# A nanobody on the helical face of a rubrerythrin domain

The binder covered a helical surface of a rubrerythrin diiron-binding domain-containing protein from Eubacteriales, where a hydrophobic patch lay among polar and charged side chains. All structures and binding effects described here were computed, and none was measured.

Target sequence: MDMKHGISITTRDRLLRAFEDSMELVRDYQCYSSEIEDDKRVFDVFKEFAEDEGTHASKLLEILKEYDAK

Starting nanobody: QGQLVESGGGLVQPGGSLRLSCADAGDDIRFYPMAWYRQAPGKERELVARIGIAGSIDYADFVKGRFTISRDNAKSTLYLQMNSLKPEDTAMYYCARITHSSSSGDDPLYWGQGTRVTVSA

Structure prediction before any mutation:
């Protein structure tokens, strides 16, 4: 669901939401991988995806910092 | 803007240990891939250790199990535990926040001022 301000959803609003969603996914993948003992392949995939999603989050955060520095 | 501050360097004898710290008072280091680099006099800087956002770790070959990178997210601090130090480890050690794509991820976005490690009798 989009932001609730009613006037417009700004680019910064979308960046912030995407960053927060990405960090939540990092946490989820870390949690999932730490509890998987019965399938090495899936363990490895979630571990890899946690790092990939972390990369997405850090890029979004750098762009957010540019918006906040204006 | 965040600032990285290294500490913990000093003079030690060969075989000794040091623990380097890197604090980021302006930013939370858990949101970035982080690394330690070093630069000896007259040499180019080189990667020592890298830690990803989700905790994956890579070490340079010369580390050979002697150093351990870690991150304390609650304190926003990155560490490098250096054991079995050798004279060739003498260098300025830098904490780096890495800007990164999907590849090897070695474009440091931001550097600390460095902390000196000297290993000699």

Residues are numbered sequentially along each chain, without an antibody numbering scheme. In the binder's first loop, CDR1, Phe31 rested on the target's Phe19, Met23 and Leu61, while Tyr32 reached target Glu62 and Lys65. CDR2 gathered around target Glu51, and CDR3 touched target Glu62. Each mutant was made from, and compared with, the best design so far, called the incumbent.

## CDR2 and the contacts around target Glu62

S56T left predicted affinity about the same. Like serine, threonine lay against target Glu51 and hydrogen-bonded to it through both backbone and hydroxyl. The extra methyl group seemed to add nothing, and Ser56 stayed.

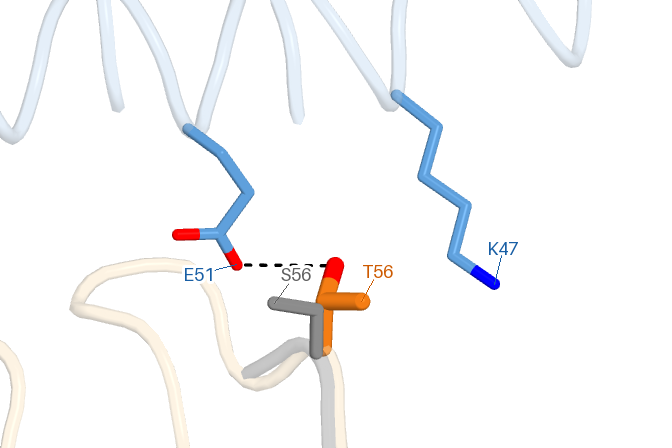
S56T is shown near target Lys47 and Glu51, with the old side chain gray, the new one orange and target residues blue. These views use one predicted model apiece and draw its polar contacts as dashes; the text follows the consensus of the predictions, so the two can differ.

I57T+P108I also made little difference to predicted affinity and was not kept. Neither position held a steady target contact before or after, although binder Tyr32 lost its packing against target Leu61.

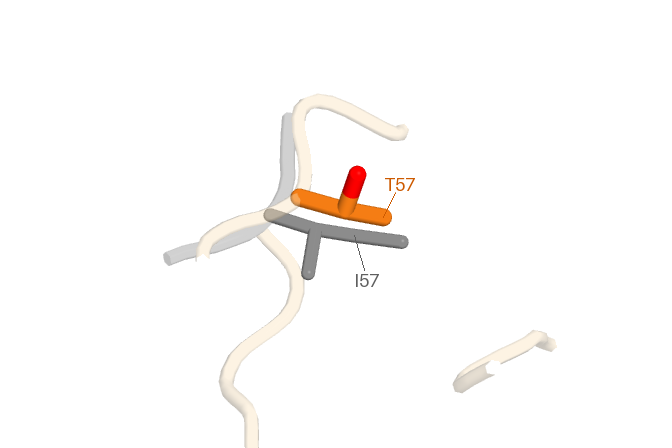
I57T is shown with no target residue close enough to draw.

Predicted affinity was lower for Y32P+L109N. Binder Tyr32 had lain across target Ser58, Leu61 and Glu62, hydrogen-bonding to Glu62 and Lys65, and binder Leu109 had touched Glu62. The mutant could not be placed reliably. Losing the aromatic ring was a plausible cause, but the two mutations were not separated.

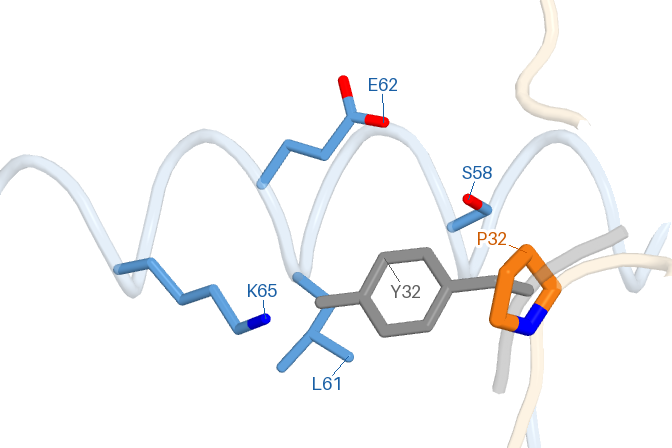
Y32P is shown with target Ser58, Leu61, Glu62 and Lys65.

A54Y gave much lower predicted affinity. Binder Ala54 had nestled against target Gln30, Ala50 and Glu51, its backbone hydrogen-bonding to Gln30 and Glu51. No dependable binding arrangement emerged with tyrosine, probably because a space suited to a methyl group could not take a ring.

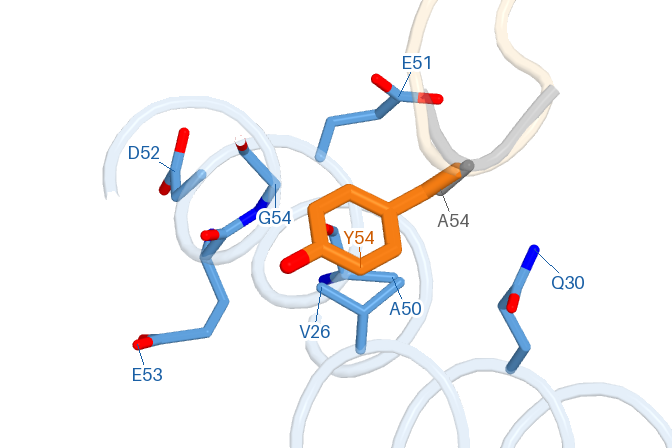
A54Y is laid onto the earlier pose, beside target Val26, Gln30 and Ala50 through Gly54.

With S56G, predicted affinity was lower. Glycine removed the hydroxyl that had bonded to target Glu51, and the binder's placement became uncertain. Since threonine had been tolerated, the hydroxyl probably mattered, though glycine may also have loosened the loop.

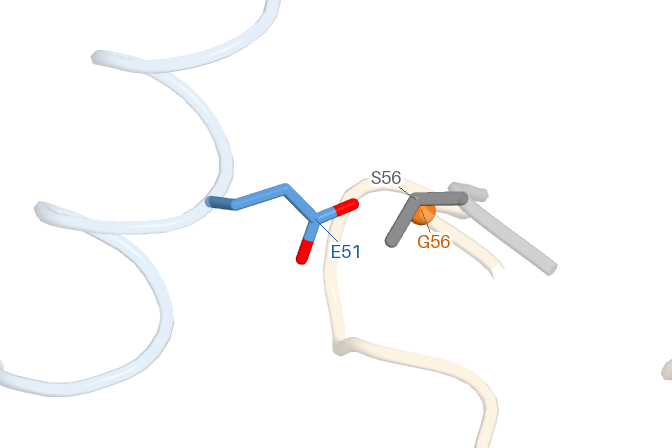
S56G is shown beside target Glu51.

## Around target Met23, Arg27 and Ser58

R30E+I53V had higher predicted affinity and replaced the starting design as the incumbent. Binder Arg30 had lacked a steady partner, whereas Glu30 formed a salt bridge with target Arg27. Binder Val53 kept isoleucine's contacts with target Glu51 and Gly54 and added Met23. Elsewhere, target Lys65 switched its salt bridge from binder Asp27 to Asp28 and lost its bond to Tyr32, while binder Thr99 met target Glu62. Both charge pairing and fit could have contributed.

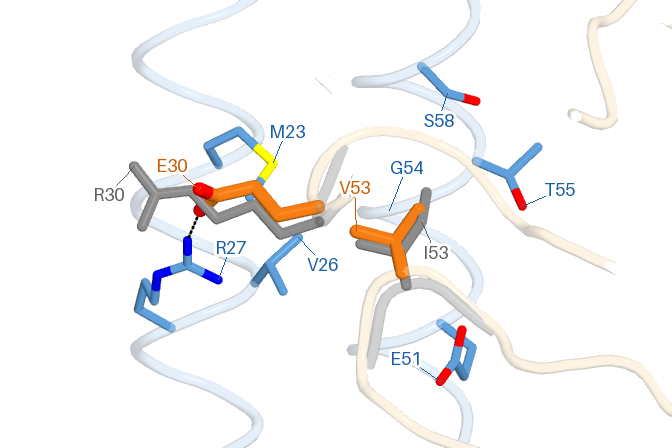
R30E+I53V is shown with target residues including Met23, Arg27, Glu51 and Gly54.

P33A+V53I produced no clear change in predicted affinity, so the incumbent stood. Binder Pro33 had grazed target Ser58, and alanine made no steady contact. Restoring isoleucine gave up the packing against target Met23.

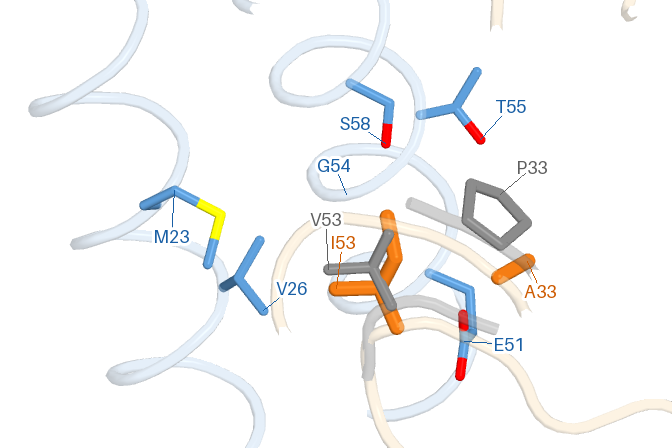
P33A+V53I is shown with target residues including Met23, Glu51, Gly54 and Ser58.

Y32L lowered predicted affinity sharply. In the incumbent, Tyr32 had rested on target Ser58 and Leu61 and hydrogen-bonded to Glu62. The leucine mutant had no trustworthy placement, suggesting that hydrophobicity alone could not replace a flat ring with a polar tip.

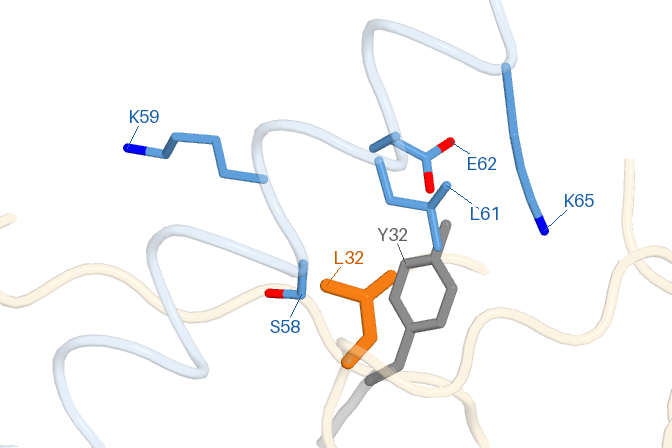
Y32L is laid onto the earlier pose, beside target Ser58, Lys59, Leu61, Glu62 and Lys65.

For G52H+T99Y, predicted affinity was lower. Binder His52 pressed on target Glu51, which glycine had only brushed, and binder Tyr99 reached target Lys59 as well as Glu62. Binder Phe31 and Leu109 also gained contacts. However, binder Val53, Ala54 and Gly55 lost their backbone hydrogen bonds to target Glu51. A partly buried carboxylate needs such partners, and the added packing apparently could not make up for them.

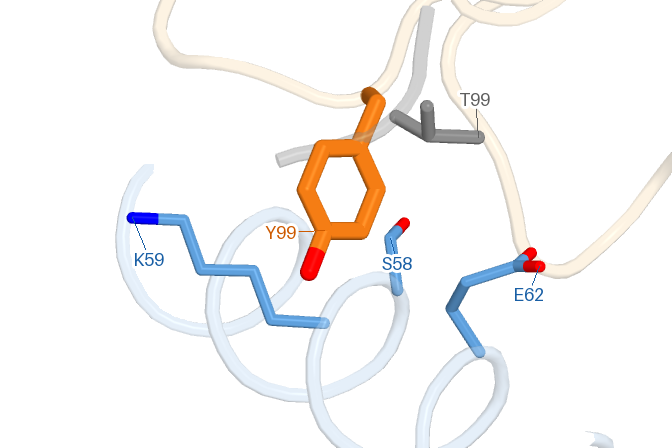
T99Y is shown with target Ser58, Lys59 and Glu62.

P33A alone raised predicted affinity and was carried forward. Alanine, like proline, only skimmed target Ser58, but the backbone of binder Phe31 now hydrogen-bonded to that serine. Binder Leu109 also replaced Thr99 against target Glu62. Removing proline's constraint may have let CDR1 settle. The earlier neutral result for P33A+V53I suggested that isoleucine had cancelled this benefit.

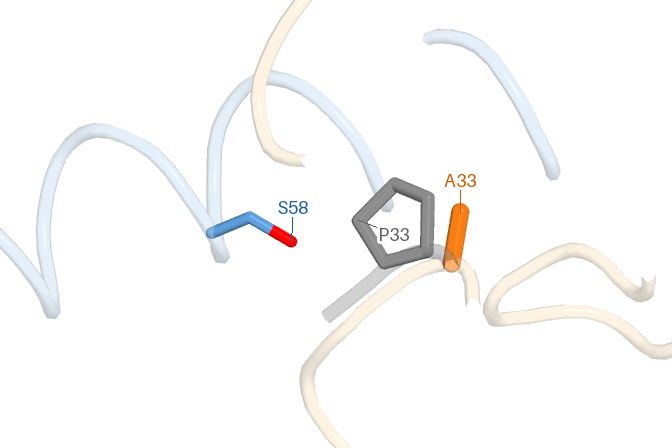
P33A is shown beside target Ser58.

## The hydrophobic patch and its polar surroundings

Predicted affinity was essentially unchanged by F31Y, which was not adopted. Tyrosine covered target Phe19, Met23 and Leu61 just as phenylalanine had, and kept the backbone bond to target Ser58. Its hydroxyl found no new partner.

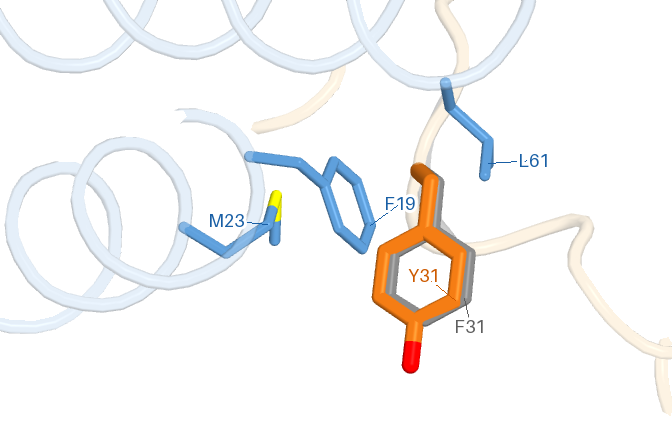
F31Y is shown against target Phe19, Met23 and Leu61.

D28T+A33L had far lower predicted affinity. Binder Thr28 lost aspartate's salt bridge with target Lys65, although binder Asp27 took it over. Binder Leu33 made no steady contact, and the bond from Phe31 to target Ser58 disappeared. The lost charge or the added bulk might have shifted CDR1, but these modest contact changes did not fully explain so large a drop.

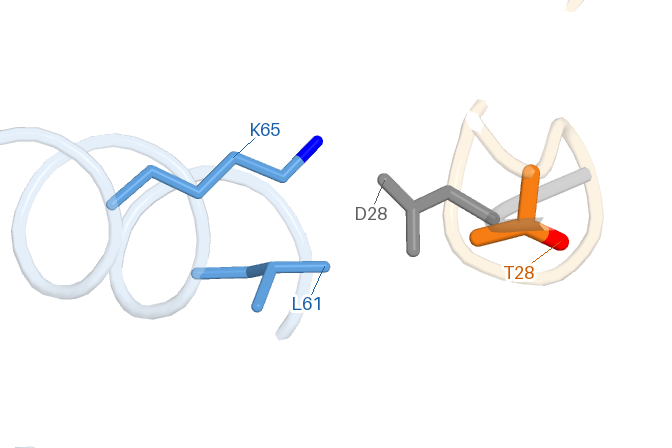
D28T is shown with target Leu61 and Lys65.

A54N+S56H likewise left predicted affinity much lower. Both mutations enlarged small binder residues that had fitted against target Glu51 and hydrogen-bonded to it, and the complex could no longer be modelled with confidence. Crowding was a likely reason, though either mutation could have caused it.

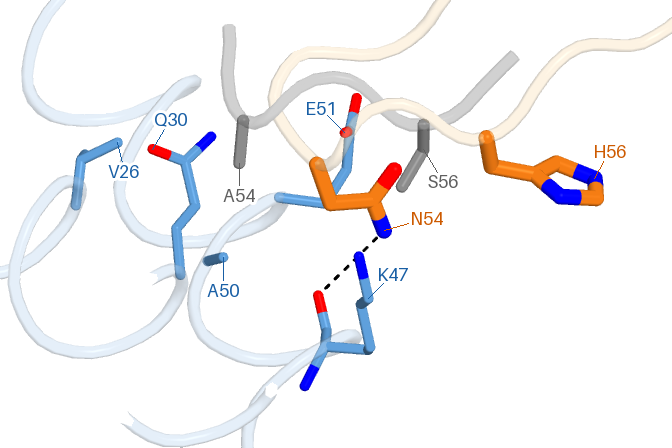
A54N+S56H is shown with target Val26, Gln30, Lys47, Ala50 and Glu51.

## CDR3 and the neighbouring loops

Predicted affinity was higher for F31Y+T99V+H100P, which became the incumbent. Binder Tyr31 preserved phenylalanine's contacts. Binder Val99 packed against target Glu62, which threonine had scarcely reached, while binder Leu109 let go of it. Binder Pro100 lay against target Thr55, Ser58 and Lys59, where histidine had only grazed Lys59. Because F31Y alone had been neutral, the gain probably came from CDR3, though its two mutations could not be told apart.

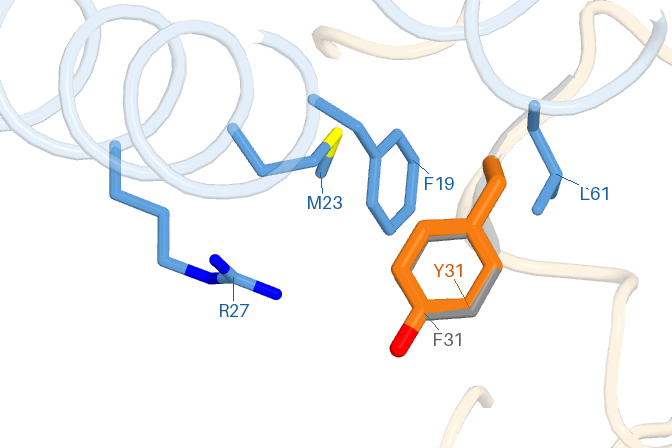
F31Y is shown with target Phe19, Met23, Arg27 and Leu61.

Y31L+Y32N sent predicted affinity far lower. It removed both the ring covering the target's hydrophobic patch and the ring whose hydroxyl reached target Glu62 and Lys65. No reliable placement was found, as with the earlier replacements of binder Tyr32.

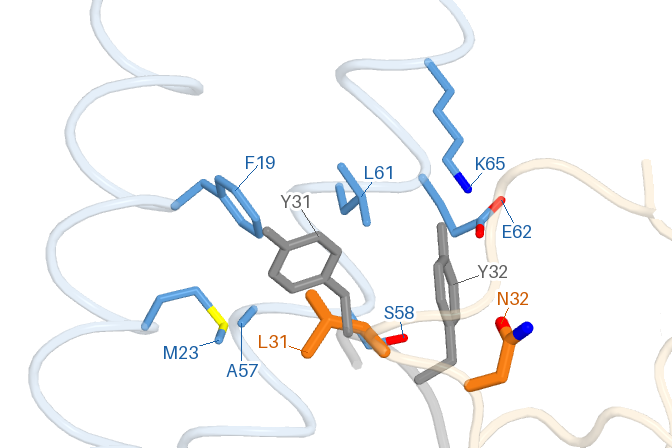
Y31L+Y32N is shown with target residues including Phe19, Met23, Leu61, Glu62 and Lys65.

A54V had much lower predicted affinity. Valine retained alanine's contacts with target Gln30, Ala50 and Glu51, yet binder Glu30, Val53 and Pro100 lost their respective contacts with target Arg27, Met23 and Ser58. The branched side chain may have propped the binder away from the helices, consistent with the limited room suggested by A54Y.

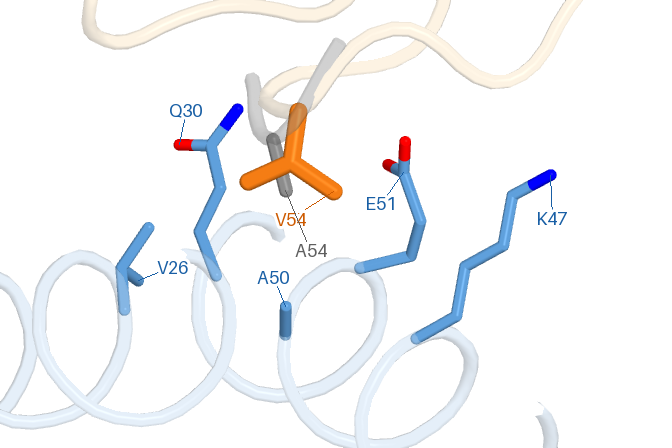
A54V is shown with target Val26, Gln30, Lys47, Ala50 and Glu51.

With D28Y+Y31V+S102D, predicted affinity was far lower. Binder Tyr28 gave up the salt bridge to target Lys65. Binder Val31 touched target Met23 and Ser58 but lost Phe19, Leu61 and the backbone bond to Ser58. Binder Asp102 lost serine's faint contact with target Lys59, and binder Val53 and Pro100 shed some packing. Poorer coverage of the patch and the missing charge pair were both plausible causes.

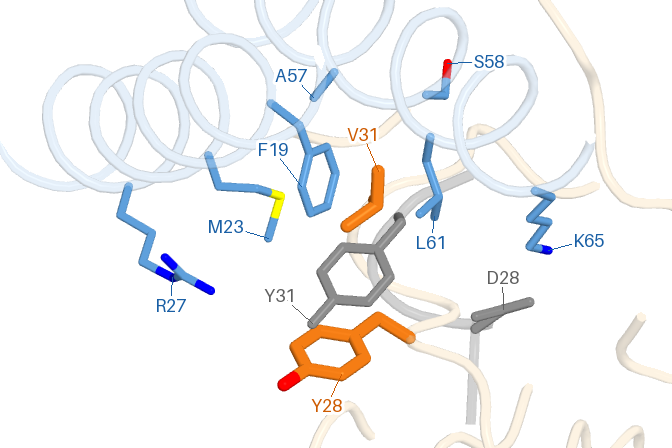
D28Y and Y31V are shown with target residues including Phe19, Met23, Ser58, Leu61 and Lys65.

## What this surface wants from a binder

The best design carried R30E+F31Y+P33A+I53V+T99V+H100P. Its predicted affinity was much higher than that of the start, and its interface was modelled with moderate confidence.

Final sequence: QGQLVESGGGLVQPGGSLRLSCADAGDDIEYYAMAWYRQAPGKERELVARIGVAGSIDYADFVKGRFTISRDNAKSTLYLQMNSLKPEDTAMYYCARIVPSSSSGDDPLYWGQGTRVTVSA

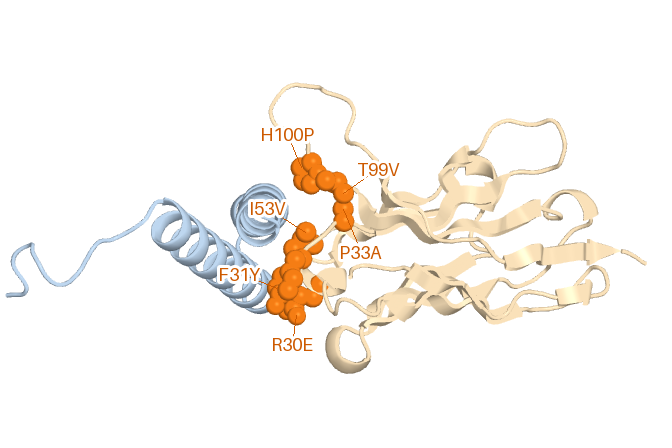
The final complex is shown with the target pale blue, the binder pale orange and the side chains that differ from the start as orange spheres.

The predictions favored an aromatic pair in the binder's CDR1: phenylalanine or tyrosine at 31 over target Phe19, Met23 and Leu61, and tyrosine at 32 reaching target Glu62 and Lys65. Alanine was preferred to proline at binder position 33. Acidic residues at binder positions 28 and 30 complemented target Lys65 and Arg27, and the binder's compact Val99 and Pro100 fitted against the helix, although none of these four was tested alone.

In CDR2, the predictions favored a close-fitting loop whose backbone surrounded target Glu51, with valine at binder position 53, alanine at 54 and a small hydroxyl-bearing side chain at 56. They argued against enlarging Ala54, stripping the CDR1 rings, or adding packing at the cost of the backbone hydrogen bonds to target Glu51.